User: The target is a prealbumin-like fold domain-containing protein from Planctomycetia.

Target sequence: MTQNNSQQYRLIDAEGVELAHADTIAYFKGVAADLKPGRYTIQEVVADSLGHAHEVRNWGSVTHLADGAIVLHEDDPTT

Starting antibody Fv, with heavy (HC) and light (LC) chains each numbered sequentially: VH: EVQLVQSGAEVKKPGASVKVSCKASGYTFTEYPIHWVRQAPGQGLEWMGRINPNSGGTNYAQKFQGRVTMTRDTSISTAYMELSRLRSDDTAVYYCARSFLLYWGQGTLVTVSS VL: QSVLTQPPSVSEAPRQRVTISCSGSSSNLGGPIVHWYQQLPGKAPKLLIYYVNRRAAGVSDRFSGSKSGTSASLAISGLQSEDEADYYCAALDYIIDGWVFGGGTKLTVL

Computed backbone of the complex, before any changes:
Amino acid sequence: MTQNNSQQYRLIDAEGVELAHADTIAYFKGVAADLKPGRYTIQEVVADSLGHAHEVRNWGSVTHLADGAIVLHEDDPTT
Amino acid sequence: EVQLVQSGAEVKKPGASVKVSCKASGYTFTEYPIHWVRQAPGQGLEWMGRINPNSGGTNYAQKFQGRVTMTRDTSISTAYMELSRLRSDDTAVYYCARSFLLYWGQGTLVTVSS
Amino acid sequence: QSVLTQPPSVSEAPRQRVTISCSGSSSNLGGPIVHWYQQLPGKAPKLLIYYVNRRAAGVSDRFSGSKSGTSASLAISGLQSEDEADYYCAALDYIIDGWVFGGGTKLTVL
Repeated sequence: MTQNNSQQYRLIDAEGVELAHADTIAYFKGVAADLKPGRYTIQEVVADSLGHAHEVRNWGSVTHLADGAIVLHEDDPTT
Repeated sequence: EVQLVQSGAEVKKPGASVKVSCKASGYTFTEYPIHWVRQAPGQGLEWMGRINPNSGGTNYAQKFQGRVTMTRDTSISTAYMELSRLRSDDTAVYYCARSFLLYWGQGTLVTVSS
Repeated sequence: QSVLTQPPSVSEAPRQRVTISCSGSSSNLGGPIVHWYQQLPGKAPKLLIYYVNRRAAGVSDRFSGSKSGTSASLAISGLQSEDEADYYCAALDYIIDGWVFGGGTKLTVL
């Protein structure tokens, strides 16, 4: 069964600037390891079959802790 | 301006170890990971691992696990890569690079010969 | 074996356009952290293109980058003899939790 594969995620900083986008949340652990320590927001972007974004919502965050650990946190799935 | 200046060329025998240094300037050393990449003569680039200079935490490519040690001295803004139990196929130019591989050192030739 | 696949060599006449391909997987070329380096004989790699399509400082606009799916491309227009070099693609890979490189492409300008 074929699904629409237009769902993507984006990583944004505290100013709302997009730092990366990817099909897979795990990609952002690799990105965050090379970013300054801090918390970075991950948003889910749902696009139509033509690739146009129609929905953007927070998925959660990735945090590069001061001790070097990288932590993903999925937000509570709410509306 | 960001600069990464590496130690000079080394000649080693098989079984020895080598420690290459990478002195950073032009930025806050502890804010950006340092990567090590090598290139054997006539061959391509090979990622060896990275170090977080703030914590000292490391992540090594699986090929080098158990032979490579990456360290740093934050008081002199210097990263180090030590490779042990050298063999002839470790002959390469070793580069340090800052996060996202956007800034590179000049390279250090390490020759391993009997 | 390199993780990213590049043709071993390409050639094209002066003033023409050439493309160099870089093929990977979703764990690396599925994301935007993709770079291209030029390496002249005996020199360190020089960053040309970062984040798929951004030119590094001082790099001619004859160099451009693109990506579609898990394939990236470097295009060089107006070929000149000084463009003869090895070219490498590089990417962040989230499974390796590190960096992967292409095997390099030797460009000859004929």

Model: The structures and outcomes here all come from computational prediction, and nothing is measured.

User: Is the first trial, HC P to T at position 33, likely to hurt the interaction?

Model: No, it is predicted to help, and the change is kept. In CDR-H1, proline rests against target D34. Threonine holds that contact and adds a hydrogen bond to the backbone of target A33, which may outweigh the loss of LC W99's bond to target D34.

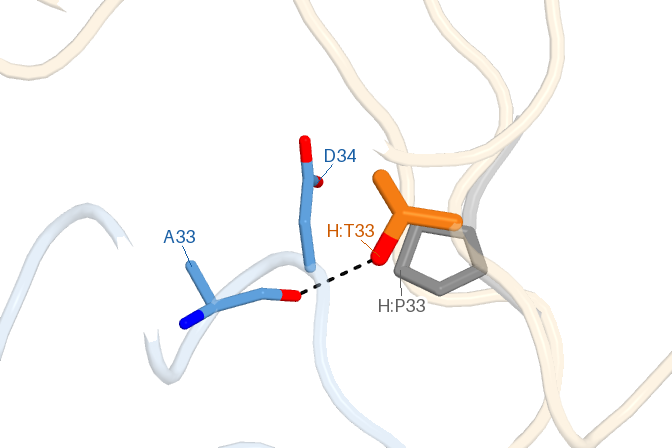
HC P to T at position 33 beside target A33 and D34, with the old side chain gray, the new one orange and the target blue. In every panel, a dashed line is a polar contact in that particular model; a bond that most other predictions lack is treated as absent in the text.

User: Would HC S to A at position 99, with LC W to Y at position 99, be a step backward?

Model: No, a predicted step forward, and both carry on. In CDR-H3, alanine gives up serine's hydrogen bond to the target D34 backbone but stays against that residue. In CDR-L3, tyrosine hydrogen-bonds to target D34, which tryptophan only grazes. Its hydroxyl suits an aspartate, though neither change can be credited alone.

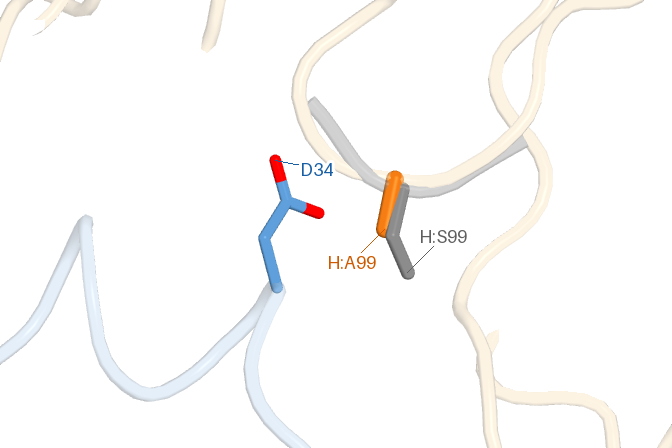
HC S to A at position 99, with target D34.

User: Sort HC A to V at position 99, with LC Y to K at position 94: stronger binder, weaker binder or no change?

Model: A much weaker binder, by prediction. Before, HC A99 touches target D34, and LC Y94 in CDR-L3 lies against target T24, A26 and Y27. Afterward the model cannot place the antibody reliably, so no contacts show which change is responsible.

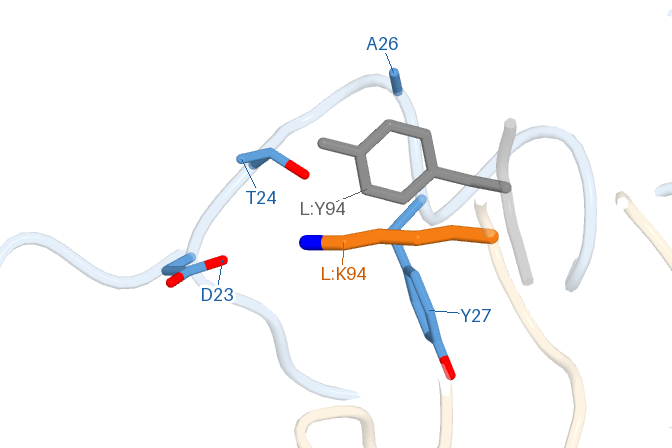
LC Y to K at position 94, with target D23, T24, A26 and Y27.

User: Does LC L to F at position 92, with LC D to Y at position 97, favour binding or disfavour it?

Model: The model strongly disfavours it. In CDR-L3, leucine meets Y27, G30 and V31 on a target helix, while phenylalanine loses V31. Y97 settles against target K29 and G30, where aspartate hardly reaches G30. A flat ring may fit position 92 poorly, but the two effects are not separated.

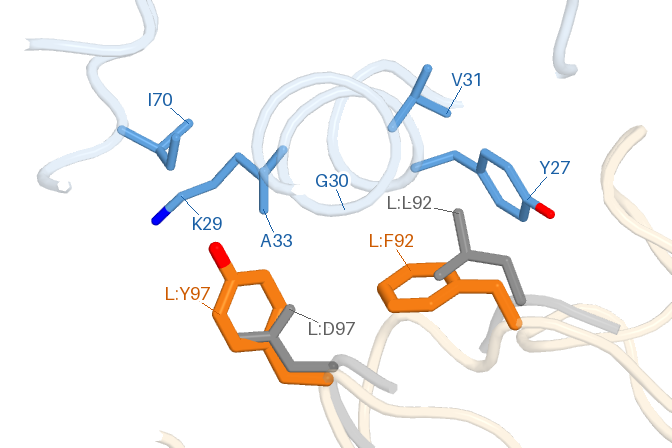
LC L to F at position 92 and D to Y at position 97, with target Y27, K29, G30, V31, A33 and I70.

User: What is the net effect of LC G to V at position 30?

Model: Essentially none is predicted, so glycine stays. This CDR-L1 residue skims target A22 and D23. Valine also brushes target Q7 and H21, apparently too lightly to matter.

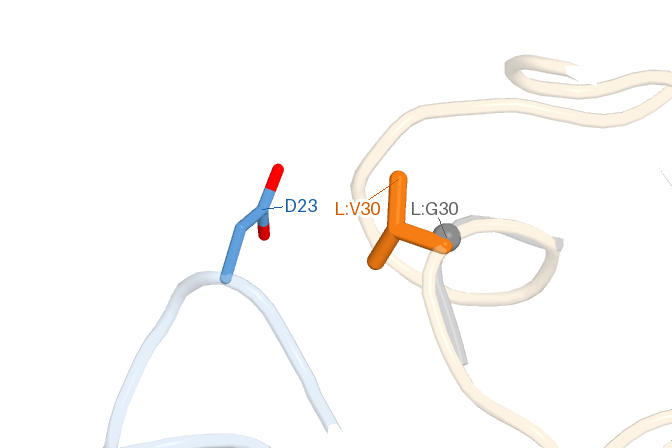
LC G to V at position 30, with target D23.

User: Is LC Y to R at position 94 likely to hurt?

Model: Yes, it is predicted to hurt. Arginine keeps contact with target A26 and Y27 but loses T24. The broad tyrosine ring probably covers this patch better than a flexible, charged chain.

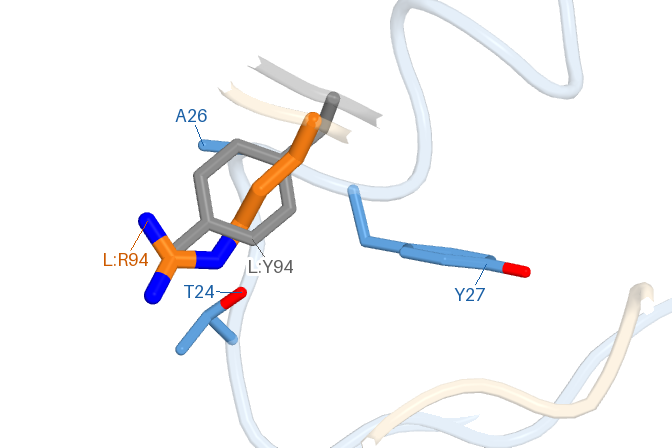
LC Y to R at position 94, with target T24, A26 and Y27.

User: Would HC E to D at position 31, with LC L to Y at position 92, be a step backward?

Model: Yes, predicted binding worsens greatly. In CDR-H1, the shorter acid preserves the salt bridge to target K36. LC Y92 loses target V31, though it hydrogen-bonds to the target G30 backbone, and HC T33 gains a bond to target D34. Suspicion again falls on a ring at position 92, without that change being isolated.

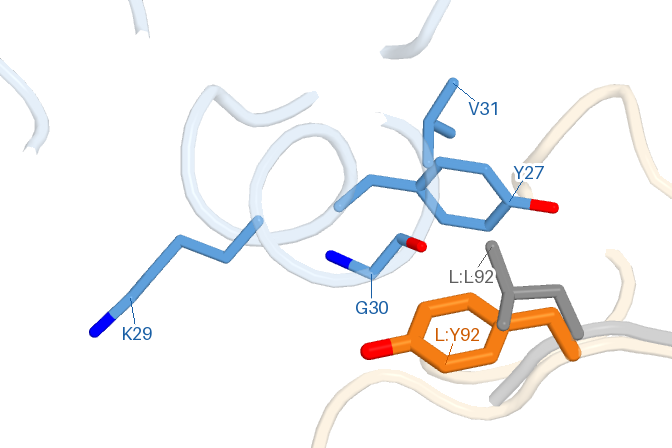
LC L to Y at position 92, with target Y27, K29, G30 and V31.

User: Where does HC A to N at position 99 fall: stronger, weaker or unchanged?

Model: Weaker, the model says. Asparagine keeps alanine's contact with target D34 and adds a hydrogen bond to its backbone. The contacts don't explain the loss, though a larger polar group may be costly to bury here.

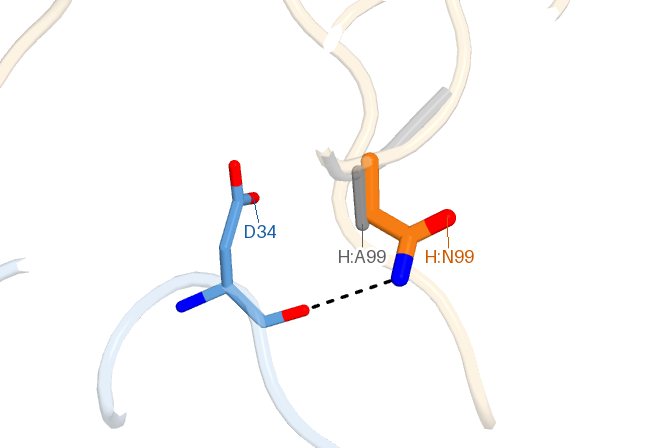
HC A to N at position 99, with target D34.

User: Does HC T to E at position 33, with HC F to H at position 100, favour binding?

Model: It heavily disfavours predicted binding. Beforehand, HC T33 bonds to the target A33 backbone, while HC F100 in CDR-H3 nestles against target V31, D34 and L35 and bonds to D34 through its backbone. The variant has no trustworthy placement. Glutamate might repel target D34, and histidine may be too polar for its hydrophobic neighbours.

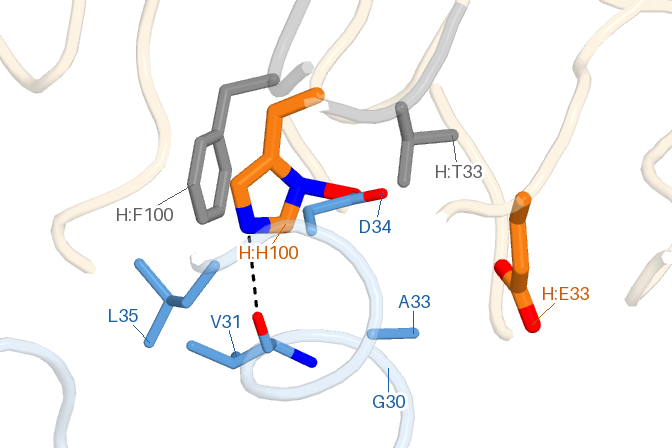
HC F to H at position 100 and T to E at position 33, with target G30, V31, A33, D34 and L35.

User: What is the net effect of HC F to Y at position 100 alone?

Model: A large predicted loss. Adding just a hydroxyl leaves the binding position uncertain. Phenylalanine's spot against target V31, D34 and L35 may have no room for a polar tip.

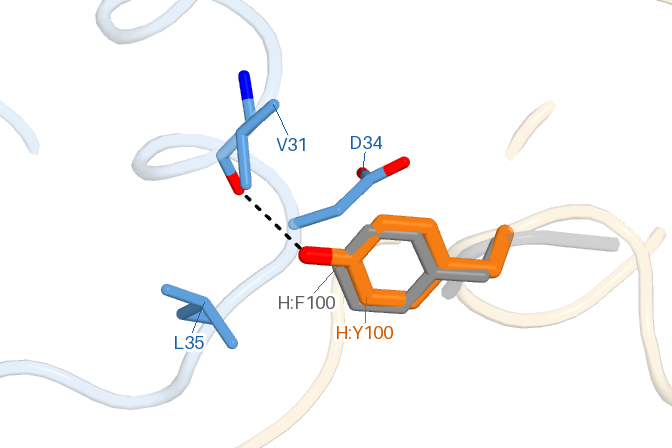
HC F to Y at position 100, with target V31, D34 and L35.

User: Is HC N to W at position 54 likely to hurt?

Model: Yes, badly, according to the prediction. In CDR-H2, tryptophan retains a hydrogen bond to the backbone of target A66 and adds close contact with that loop residue. Nothing in these contacts accounts for the drop.

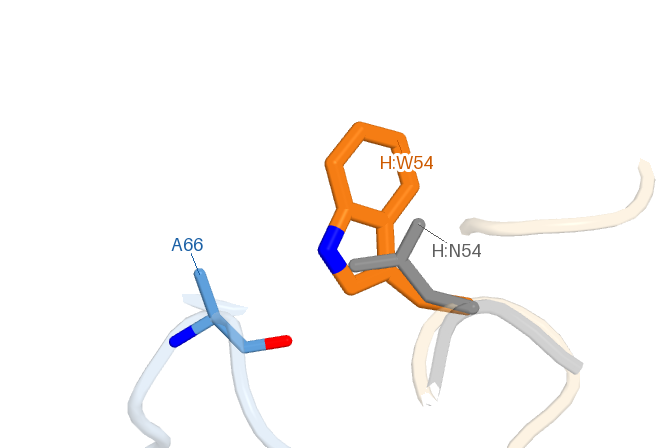
HC N to W at position 54, with target A66.

User: Would LC P to N at position 32 be a step backward?

Model: No, a large predicted step forward, and it joins the best design so far. In CDR-L1, proline touches target A20, H21 and Y27. Asparagine lets go of Y27 but hydrogen-bonds to the H21 backbone through both its side chain and its own backbone. LC G30 also gains a backbone bond with target D23. Proline has no backbone NH, so replacing it plausibly lets the loop pair with this target strand.

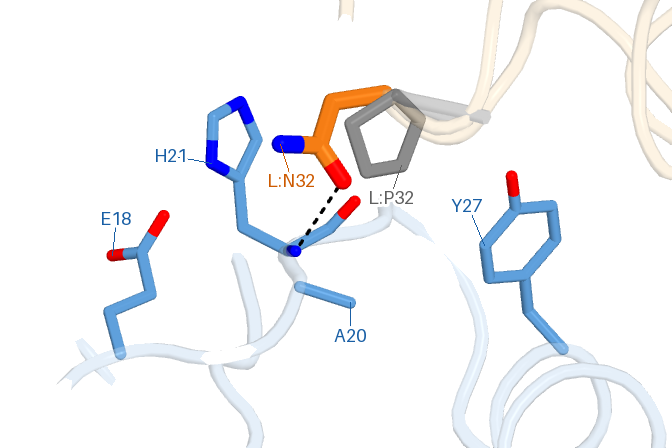
LC P to N at position 32, with target E18, A20, H21 and Y27.

User: Is LC G to E at position 31 a stronger binder, a weaker one or no change?

Model: Far weaker, as modelled. Glycine lightly touches target H21, A22 and Y27. Glutamate presses against A22 and Y27 and bonds to the target D23 backbone, but brings its negative charge near that aspartate. The backbone pairings of LC G30 and N32 disappear, as does N32's contact with target A20. Repulsion and bulk probably unsettle the loop.

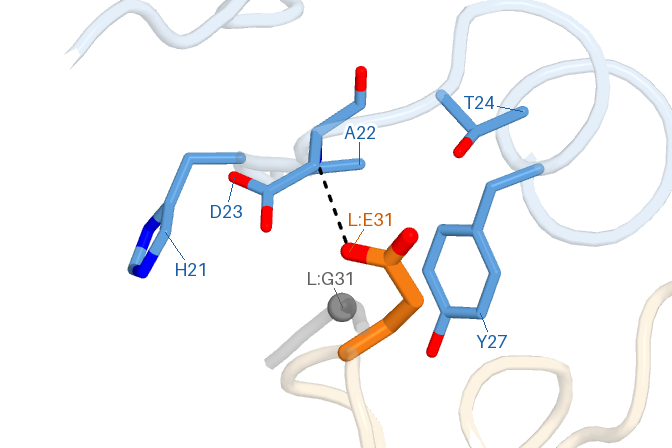
LC G to E at position 31, with target H21, A22, D23, T24 and Y27.

User: Does LC S to T at position 27 favour binding or disfavour it?

Model: Neither, the prediction suggests, so serine stays. Both residues only graze target Y27 from CDR-L1, presumably leaving the extra methyl little to do.

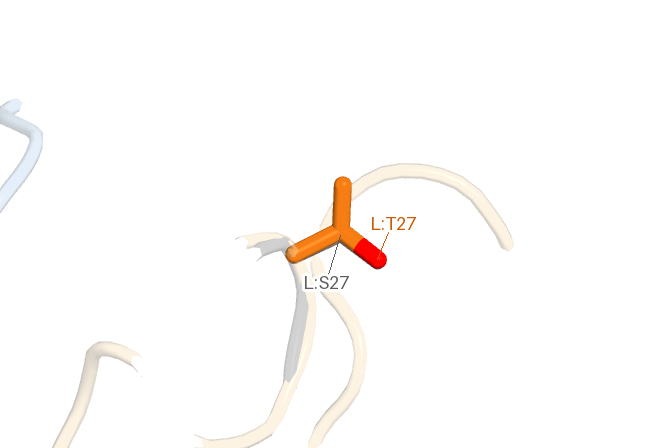
LC S to T at position 27, with no target residue near enough to draw.

User: What is the net effect of HC F to S at position 100, with LC Y to Q at position 94?

Model: A net loss in predicted binding. Serine gives up target V31, L35 and the bond to D34, which it now scarcely reaches. Glutamine stays against target A26 and Y27 and hydrogen-bonds to T24. Losing either ring could be responsible.

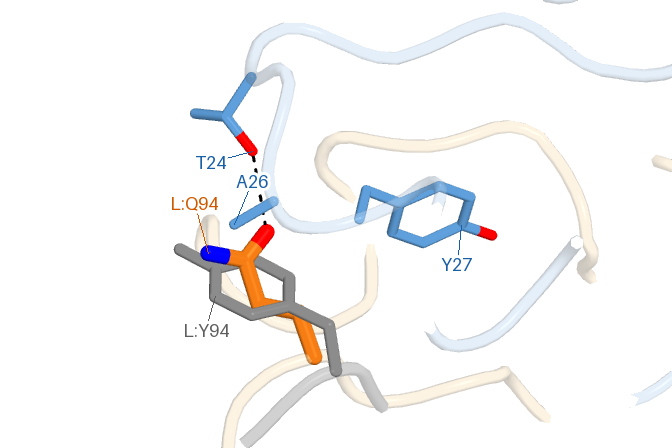
LC Y to Q at position 94, with target T24, A26 and Y27.

User: Which design is best overall?

Model: The one with HC T33 and A99 and LC N32 and Y99, confidently modelled and predicted to bind far better than the start.

Its sequence: VH: EVQLVQSGAEVKKPGASVKVSCKASGYTFTEYTIHWVRQAPGQGLEWMGRINPNSGGTNYAQKFQGRVTMTRDTSISTAYMELSRLRSDDTAVYYCARAFLLYWGQGTLVTVSS VL: QSVLTQPPSVSEAPRQRVTISCSGSSSNLGGNIVHWYQQLPGKAPKLLIYYVNRRAAGVSDRFSGSKSGTSASLAISGLQSEDEADYYCAALDYIIDGYVFGGGTKLTVL

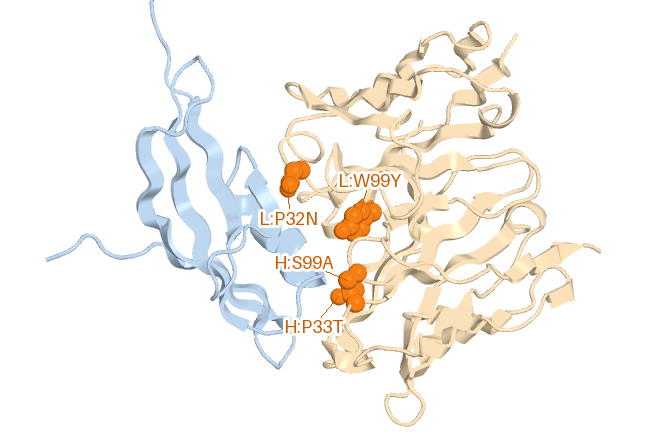
The final complex, with the target pale blue, the binder pale orange and the changed side chains as orange spheres.

User: What does this target want from a binder?

Model: The predictions favour surrounding target D34 with hydrogen-bond partners, HC H35 and LC Y99, alongside a small HC A99 and an HC T33 that bonds to the neighbouring backbone. The target's helical face suits hydrophobic cover from HC F100 and LC I33, L92 and Y94. The stretch from target H21 to D23 suits backbone pairing, with asparagine at LC 32 and glycine at LC 31. At the edges, HC N52 and N54 bond to target H64 and A66, and HC E31 meets target K36.

The predictions argue against acid beside target D23, tyrosine at HC 100, asparagine at HC 99, tryptophan at HC 54 and arginine at LC 94. Rings at LC 92 also look unfavourable, though they appear only in paired changes. An added hydrogen bond does not by itself ensure better predicted binding.